# Changing a minibinder against a bacterial tRNA-binding protein

The target is a bacterial tRNA-binding protein, or possibly one domain of it. Its site consists of loops and strands offering exposed backbone, prolines and positively charged side chains.

Target sequence: MDQTQPPDPIAIDDFLKLDVRVGTIVEAAPIPQARRPAYRLVIDLGPALGLKKSSAQVTVRYTPETLVGRQVLCVVNLPPRQVGPVRSEVLTLGVPDGDGAVVLIAPERAVPNGGRLY

Starting binder, a helical design of 72 residues: SNRLLTAAELFERVVDQWELSPKATEEFGKEFKAAVKKAGADSEDEQLKALREAMKKLGWDADDEILREAIQ

Predicted starting complex, target first:
Amino acid sequence: MDQTQPPDPIAIDDFLKLDVRVGTIVEAAPIPQARRPAYRLVIDLGPALGLKKSSAQVTVRYTPETLVGRQVLCVVNLPPRQVGPVRSEVLTLGVPDGDGAVVLIAPERAVPNGGRLY
Amino acid sequence: SNRLLTAAELFERVVDQWELSPKATEEFGKEFKAAVKKAGADSEDEQLKALREAMKKLGWDADDEILREAIQ
Repeated sequence: MDQTQPPDPIAIDDFLKLDVRVGTIVEAAPIPQARRPAYRLVIDLGPALGLKKSSAQVTVRYTPETLVGRQVLCVVNLPPRQVGPVRSEVLTLGVPDGDGAVVLIAPERAVPNGGRLY
Repeated sequence: SNRLLTAAELFERVVDQWELSPKATEEFGKEFKAAVKKAGADSEDEQLKALREAMKKLGWDADDEILREAIQ
């Protein structure tokens, strides 16, 4: 069903309600208490937002070592979620690859942290 | 919320909402049970106190807003 019906259109103002920012991952570690394999990320979202935590299920394609230093896109205006011991403050964005594993979304080139998706 | 959860209902909600593994469920359950014995669970304030105590004992990072959301 996910490929047979296009979704109804939305307005540009609906899109703009979502606040998506660029950040750089500065820490990554497993969350052993999480039901599904996940990393606790600490993300530098620039001077206005500072450091934020995210729980991300990105353990198939990435290790903590390959994650640190990587730029990503995060939704910053959702209510926080608790995943085991981790308060997840932002949603780190990804898309599935051909095997269904999550691949992170990043700017094509390095940009300042805190830039807003438009 | 309209109705106060029992301690058992709150436990199950936390396990579900906070996506706890089976091992983490056991660890949380032990500390939450002890915290409820000390603080009670017959009001939202007592439930919040019990959750805070369990979080402190486990070293888990959760703020009051997330704890209150679990109670409601």

Binder residues 15–24 meet the target's Q33–R35 loop and reach its P80–R87 stretch, which binder residues 60–66 also contact. All structures and outcomes here are computed, and none comes from an experiment. Each trial alters the template, meaning the best design so far, and is compared with it.

## S21→N

What if asparagine replaces the binder's loop residue S21, which rests against target Q33 and hydrogen-bonds to its backbone?

The calculation strongly favors the change, and it enters the template. N21 keeps those contacts, adds a hydrogen bond to the backbone of target P32 and lies against A34. The longer amide probably reaches backbone that serine cannot.

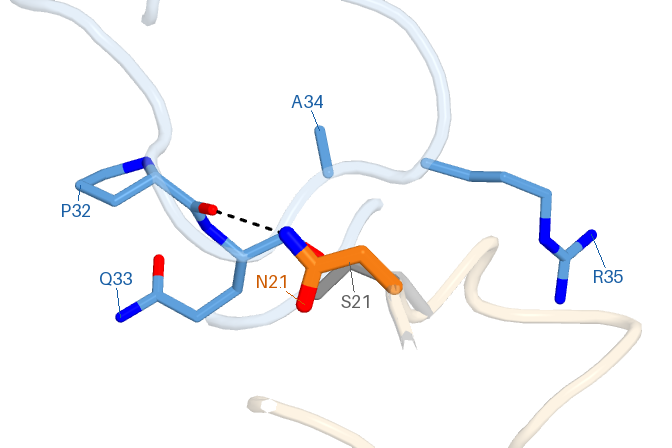
S21→N, with the old side chain gray, the new one orange and target P32, Q33, A34 and R35 blue. Here and below, any dashes link polar atoms that lie close in one sampled model; the text counts only contacts that most of the models share.

## V15→D

V15, in the binder's first helix, hydrogen-bonds through its backbone to target R35. How does aspartate fare there?

It is expected to reduce affinity greatly, and no reliable pose emerges. Despite the nearby arginine, a charge may disrupt packing that valine supports.

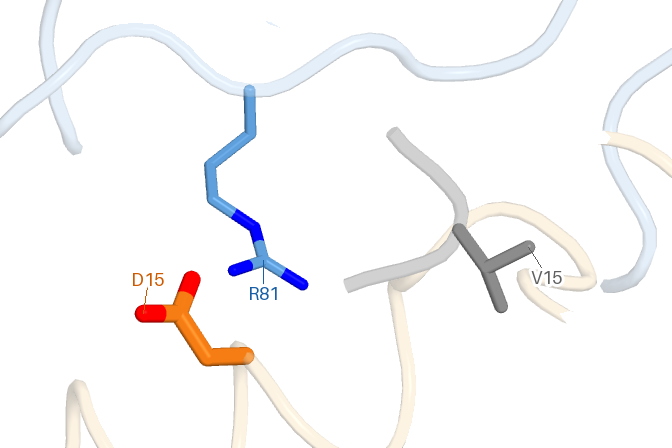
V15→D with target R81, the old binder overlaid on the new pose.

## L20→D + N21→H + D61→W

In the binder's loops, L20 contacts target R35 and G84, N21 holds P32–A34, and D61 pairs with K53 and R87 while hydrogen-bonding to Q82 and P85. What follows from making them aspartate, histidine and tryptophan?

The set is strongly disfavored by the calculation, which cannot place the binder with confidence. Lost charge pairing and added bulk are plausible but inseparable causes.

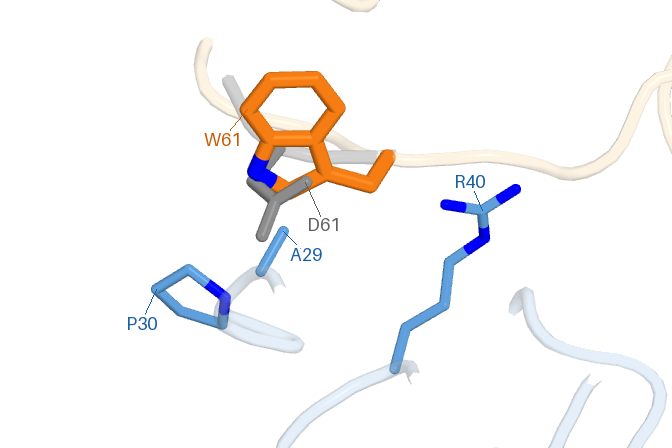
D61→W with target A29, P30 and R40, the old binder overlaid on the new pose.

## L20→N + D61→E + D63→H

Like D61, the binder's loop residue D63 forms a salt bridge with target R87. What if it becomes histidine, D61 becomes glutamate, and L20, beside target R35 and G84, becomes asparagine?

Affinity is expected to fall sharply. With no dependable pose to inspect, losing leucine's packing or an acid near R87 is only a possible explanation.

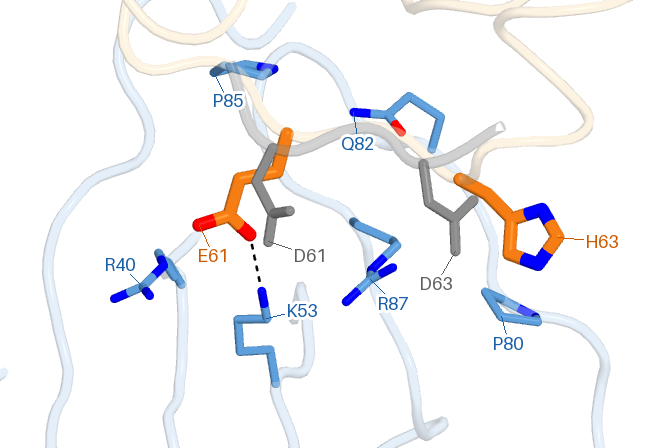
D61→E + D63→H with target residues including K53, Q82, P85 and R87.

## E19→F + N21→Y + D61→A

The binder's loop residue E19 pairs with target R81 and bonds backbone to backbone with R35. How does phenylalanine do there, with tyrosine replacing N21 beside target Q33 and alanine replacing D61 beside K53 and R87?

The calculation heavily disfavors the combination and leaves the pose uncertain. Removing acids from this basic site may contribute, as may crowding by the rings.

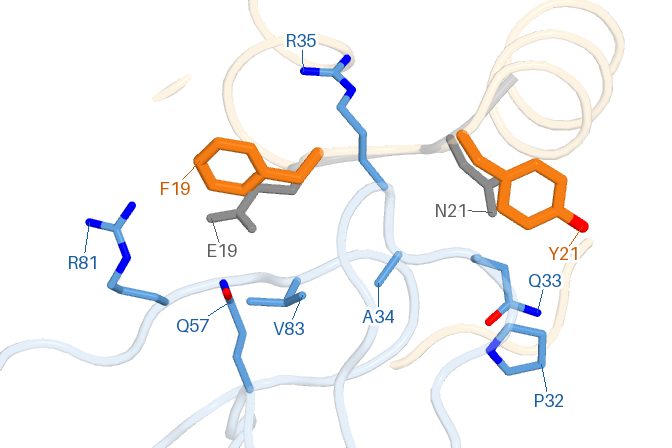
N21→Y + E19→F with target residues including P32–R35, R81 and V83.

## D16→Y + W18→A + E19→L

In the binder's first helix, D16 grazes target R35, while W18 leans on Q82 and bonds to the G84 backbone. What if they become tyrosine and alanine, and E19, the partner of target R81, becomes leucine?

A large reduction in affinity is expected. The backbone bonds persist and L19 rests on R35, but the R81 salt bridge disappears. That loss or the missing tryptophan ring could be responsible.

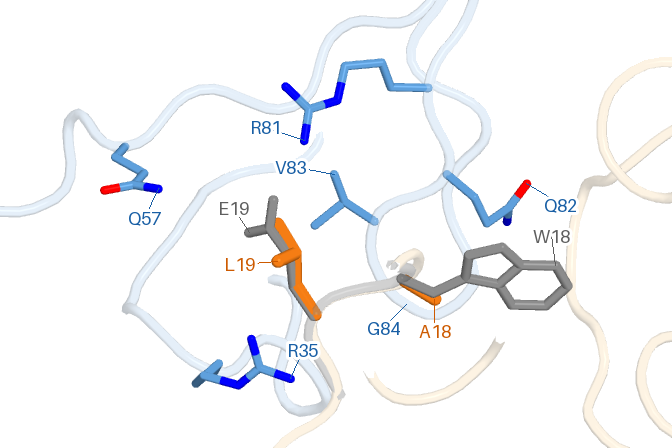
E19→L + W18→A with target R35, Q57 and R81–G84.

## A35→G + E53→R + E69→R

Binder A35, E53 and E69, in the second, third and fourth helices, make no lasting target contact. What do glycine and two arginines do there?

They are favored by the calculation, and all three join the template. Only R69 reaches the target, hydrogen-bonding to the P80 backbone. Elsewhere, binder E19 gains contact with V83, while L20 leaves G84 and D63 loses its R87 salt bridge. The new hydrogen bond may help, though its effect is not isolated.

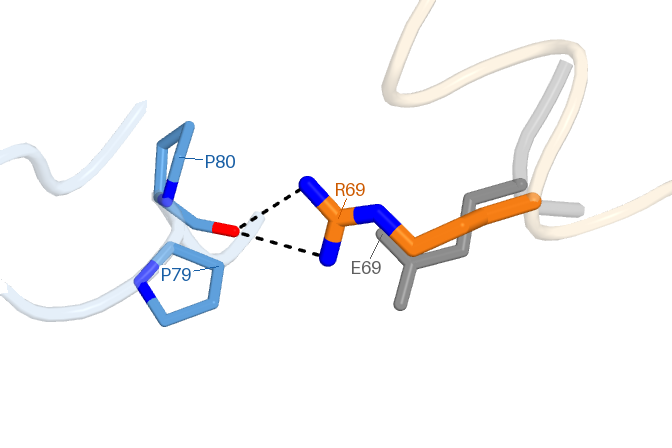
E69→R with target P79 and P80.

## I66→V

I66, in the binder's fourth helix, nestles against target P80, Q82 and R87. What happens with valine, one carbon smaller?

The calculation strongly disfavors it. V66 no longer reaches R87, and binder N21 loses much of its hold on target P32–A34. Isoleucine's extra carbon may help seat the whole binder.

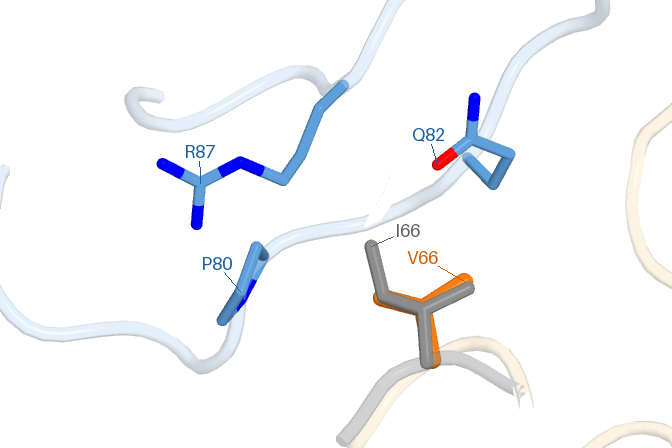
I66→V with target P80, Q82 and R87.

## W18→M + E19→D + N21→D

Binder W18 contacts target Q82 and G84, E19 meets R35, R81 and V83, and N21 holds P32–A34. How do methionine and two aspartates compare?

They are expected to reduce affinity substantially. M18 retains its partners, but D19 pairs with target R36 instead of R81, and D21 loses the P32 bond. Shorter reach at 19 and a missing hydrogen-bond donor at 21 may both matter.

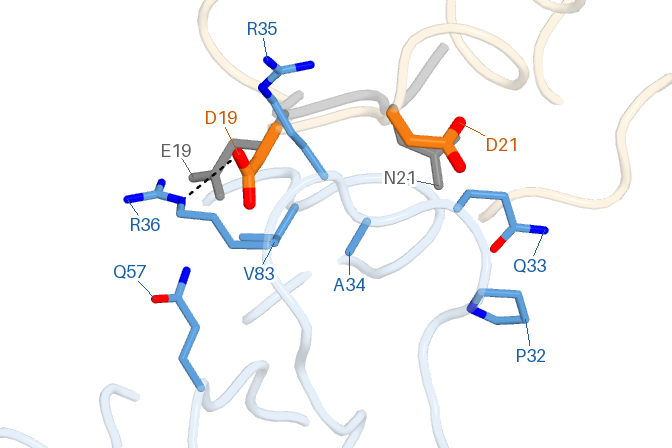
E19→D + N21→D with target P32–R36, Q57 and V83.

## K56→R

K56, in the binder's third helix, has no consistent target contact. Does switching to arginine matter?

The switch is strongly disfavored by the calculation. R56 also makes no steady contact, yet binder N21 loses its bond to target P32 and other contacts shift. The local contacts do not explain why.

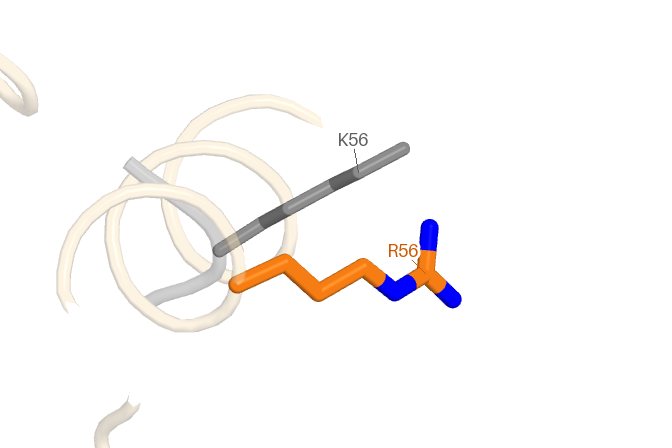
K56→R, with no target residue near enough to draw.

## D61→E

Binder D61 pairs with target K53 and R87 and makes backbone hydrogen bonds to Q82, P85 and R87. What does glutamate do on its own?

Predicted affinity is essentially unchanged, so the template keeps D61. E61 retains the K53 salt bridge and lies against R87, which now pairs with binder D63. Either acid seems to suit this basic patch.

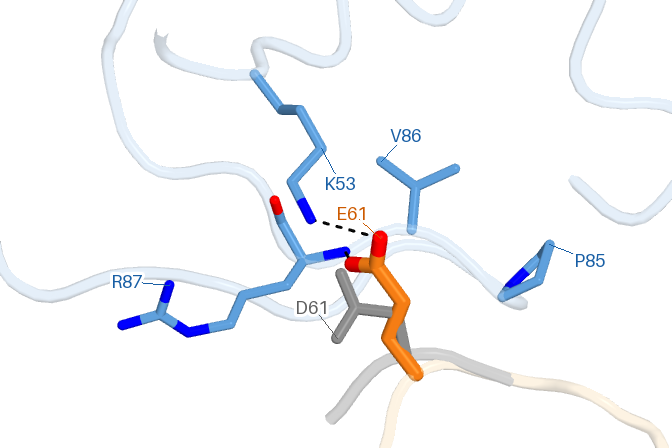
D61→E with target K53, P85, V86 and R87.

## M55→A

M55, in the binder's third helix, only brushes target Q82. What comes of trimming it to alanine?

This is expected to enhance affinity, and the template adopts it. A55 has no steady target contact, but binder D61 settles against target R87, D63 regains its salt bridge there, and E65 meets P80. Less bulk may let these neighbors sit closer.

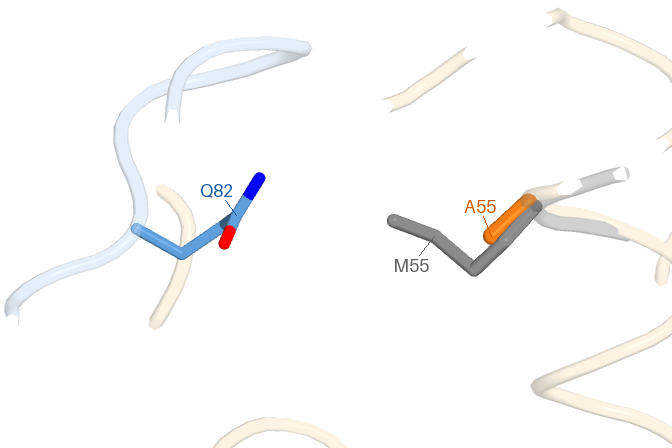
M55→A with target Q82.

## E19→M + N21→I + E65→H

Binder E19 pairs with target R81, N21 holds P32–A34, and E65, in the fourth helix, rests on P80. What if they become methionine, isoleucine and histidine?

The calculation disfavors this by a wide margin. H65 still touches P80 and I21 meets target R35, but the R81 salt bridge and P32 bond vanish. Nonpolar side chains can make neither, which probably contributes.

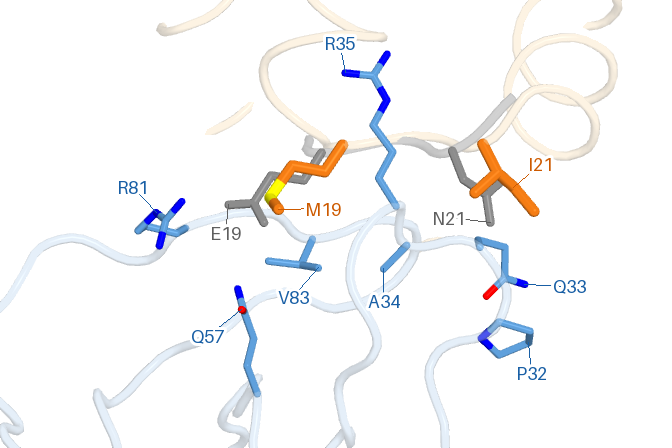
E19→M + N21→I with target residues including P32–R35 and R81.

## A62→Y

The binder's loop residue A62 skims target Q82. How does tyrosine fare in its place?

It is expected to reduce affinity. Y62 only grazes Q82 and R87, and binder E65 loses contact with target P80, suggesting bulk without useful packing.

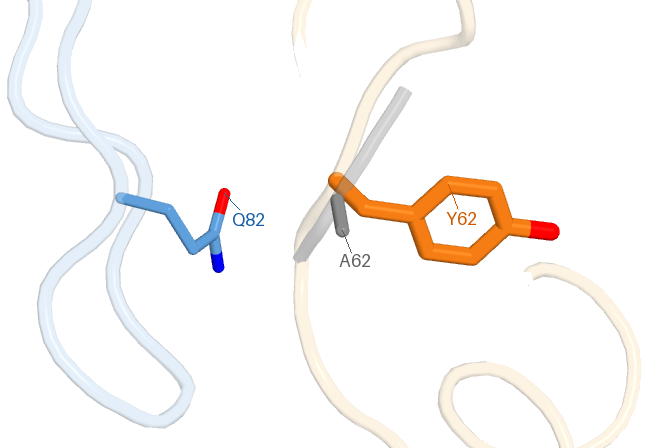
A62→Y with target Q82.

## Q17→N

Q17, in the binder's first helix, hardly reaches target Q82. What does shortening it to asparagine do?

The change is heavily disfavored by the calculation. N17 remains peripheral, while binder N21 loses its P32 bond and its packing on target Q33 and A34. Asparagine suits helices poorly and may unsettle the following loop.

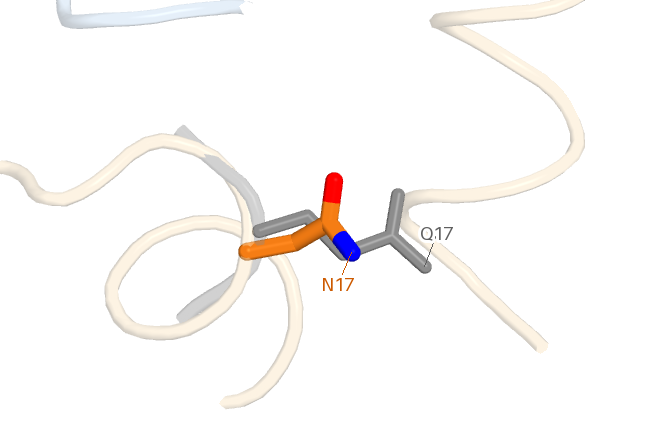
Q17→N, with no target residue near enough to draw.

## L20→V

Binder L20 hydrogen-bonds through its backbone to target R35. What if it becomes valine?

A steep drop in affinity is expected. That bond is lost, and binder N21 loosens its hold on target P32–A34. Branching next to the backbone may reshape the loop.

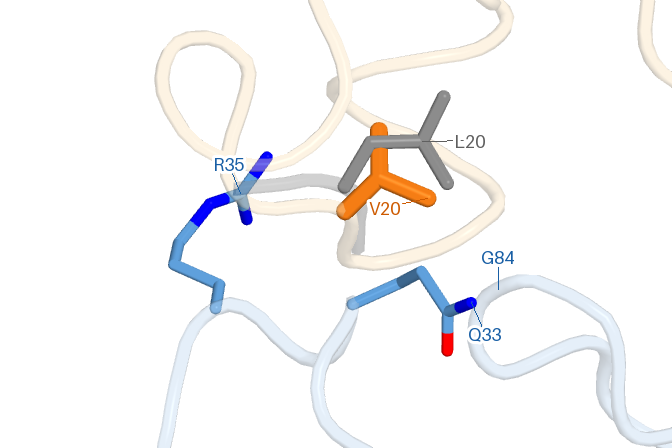
L20→V with target Q33, R35 and G84.

## Q17→H

How does histidine compare with binder Q17, which lightly touches target Q82?

The calculation rates them about equally, and Q17 stays. H17 makes the same faint contact and perhaps disturbs the helix less than asparagine does.

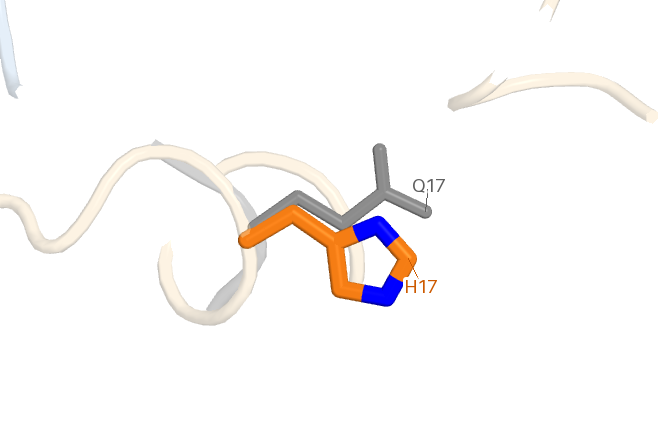
Q17→H, with no target residue near enough to draw.

## The resulting design

The best design carries S21→N + A35→G + E53→R + M55→A + E69→R. The calculation strongly favors it over the start and models its interface confidently.

Final sequence: SNRLLTAAELFERVVDQWELNPKATEEFGKEFKAGVKKAGADSEDEQLKALRRAAKKLGWDADDEILRRAIQ

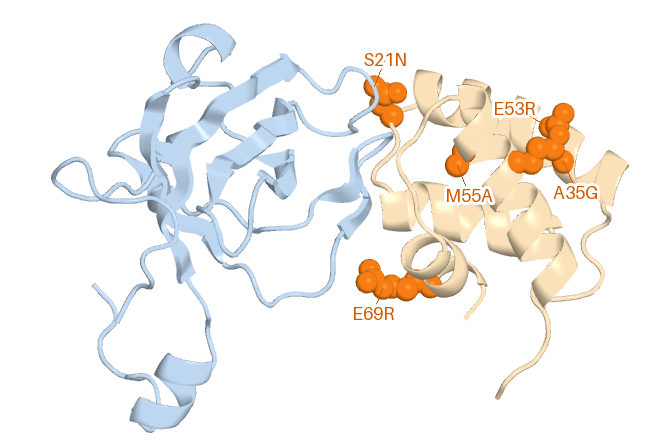
The final complex, with the target pale blue, the binder pale orange and side chains that differ from the start as orange spheres.

## What this target wants

At the target's P32–R35 loop, the predictions favor backbone hydrogen bonds from binder V15, E19, L20 and N21, with asparagine's amide also reaching P32. The target's basic residues call for acids: binder E19 for R81, aspartate or glutamate at 61 for K53, and D63 for R87. Support for E19 and D63 comes only from contacts and combined changes.

Along target P80–R87, the favored design packs with W18, W60 and I66, keeps position 55 small, and may benefit from R69 reaching the P80 backbone.

The predictions argue against removing the salt-bridging acids, or placing aspartate at binder position 15 or tyrosine at 62. Even conservative changes need care, since Q17→N, L20→V, K56→R and I66→V are each strongly disfavored, and each loosens N21's modelled hold on the target loop.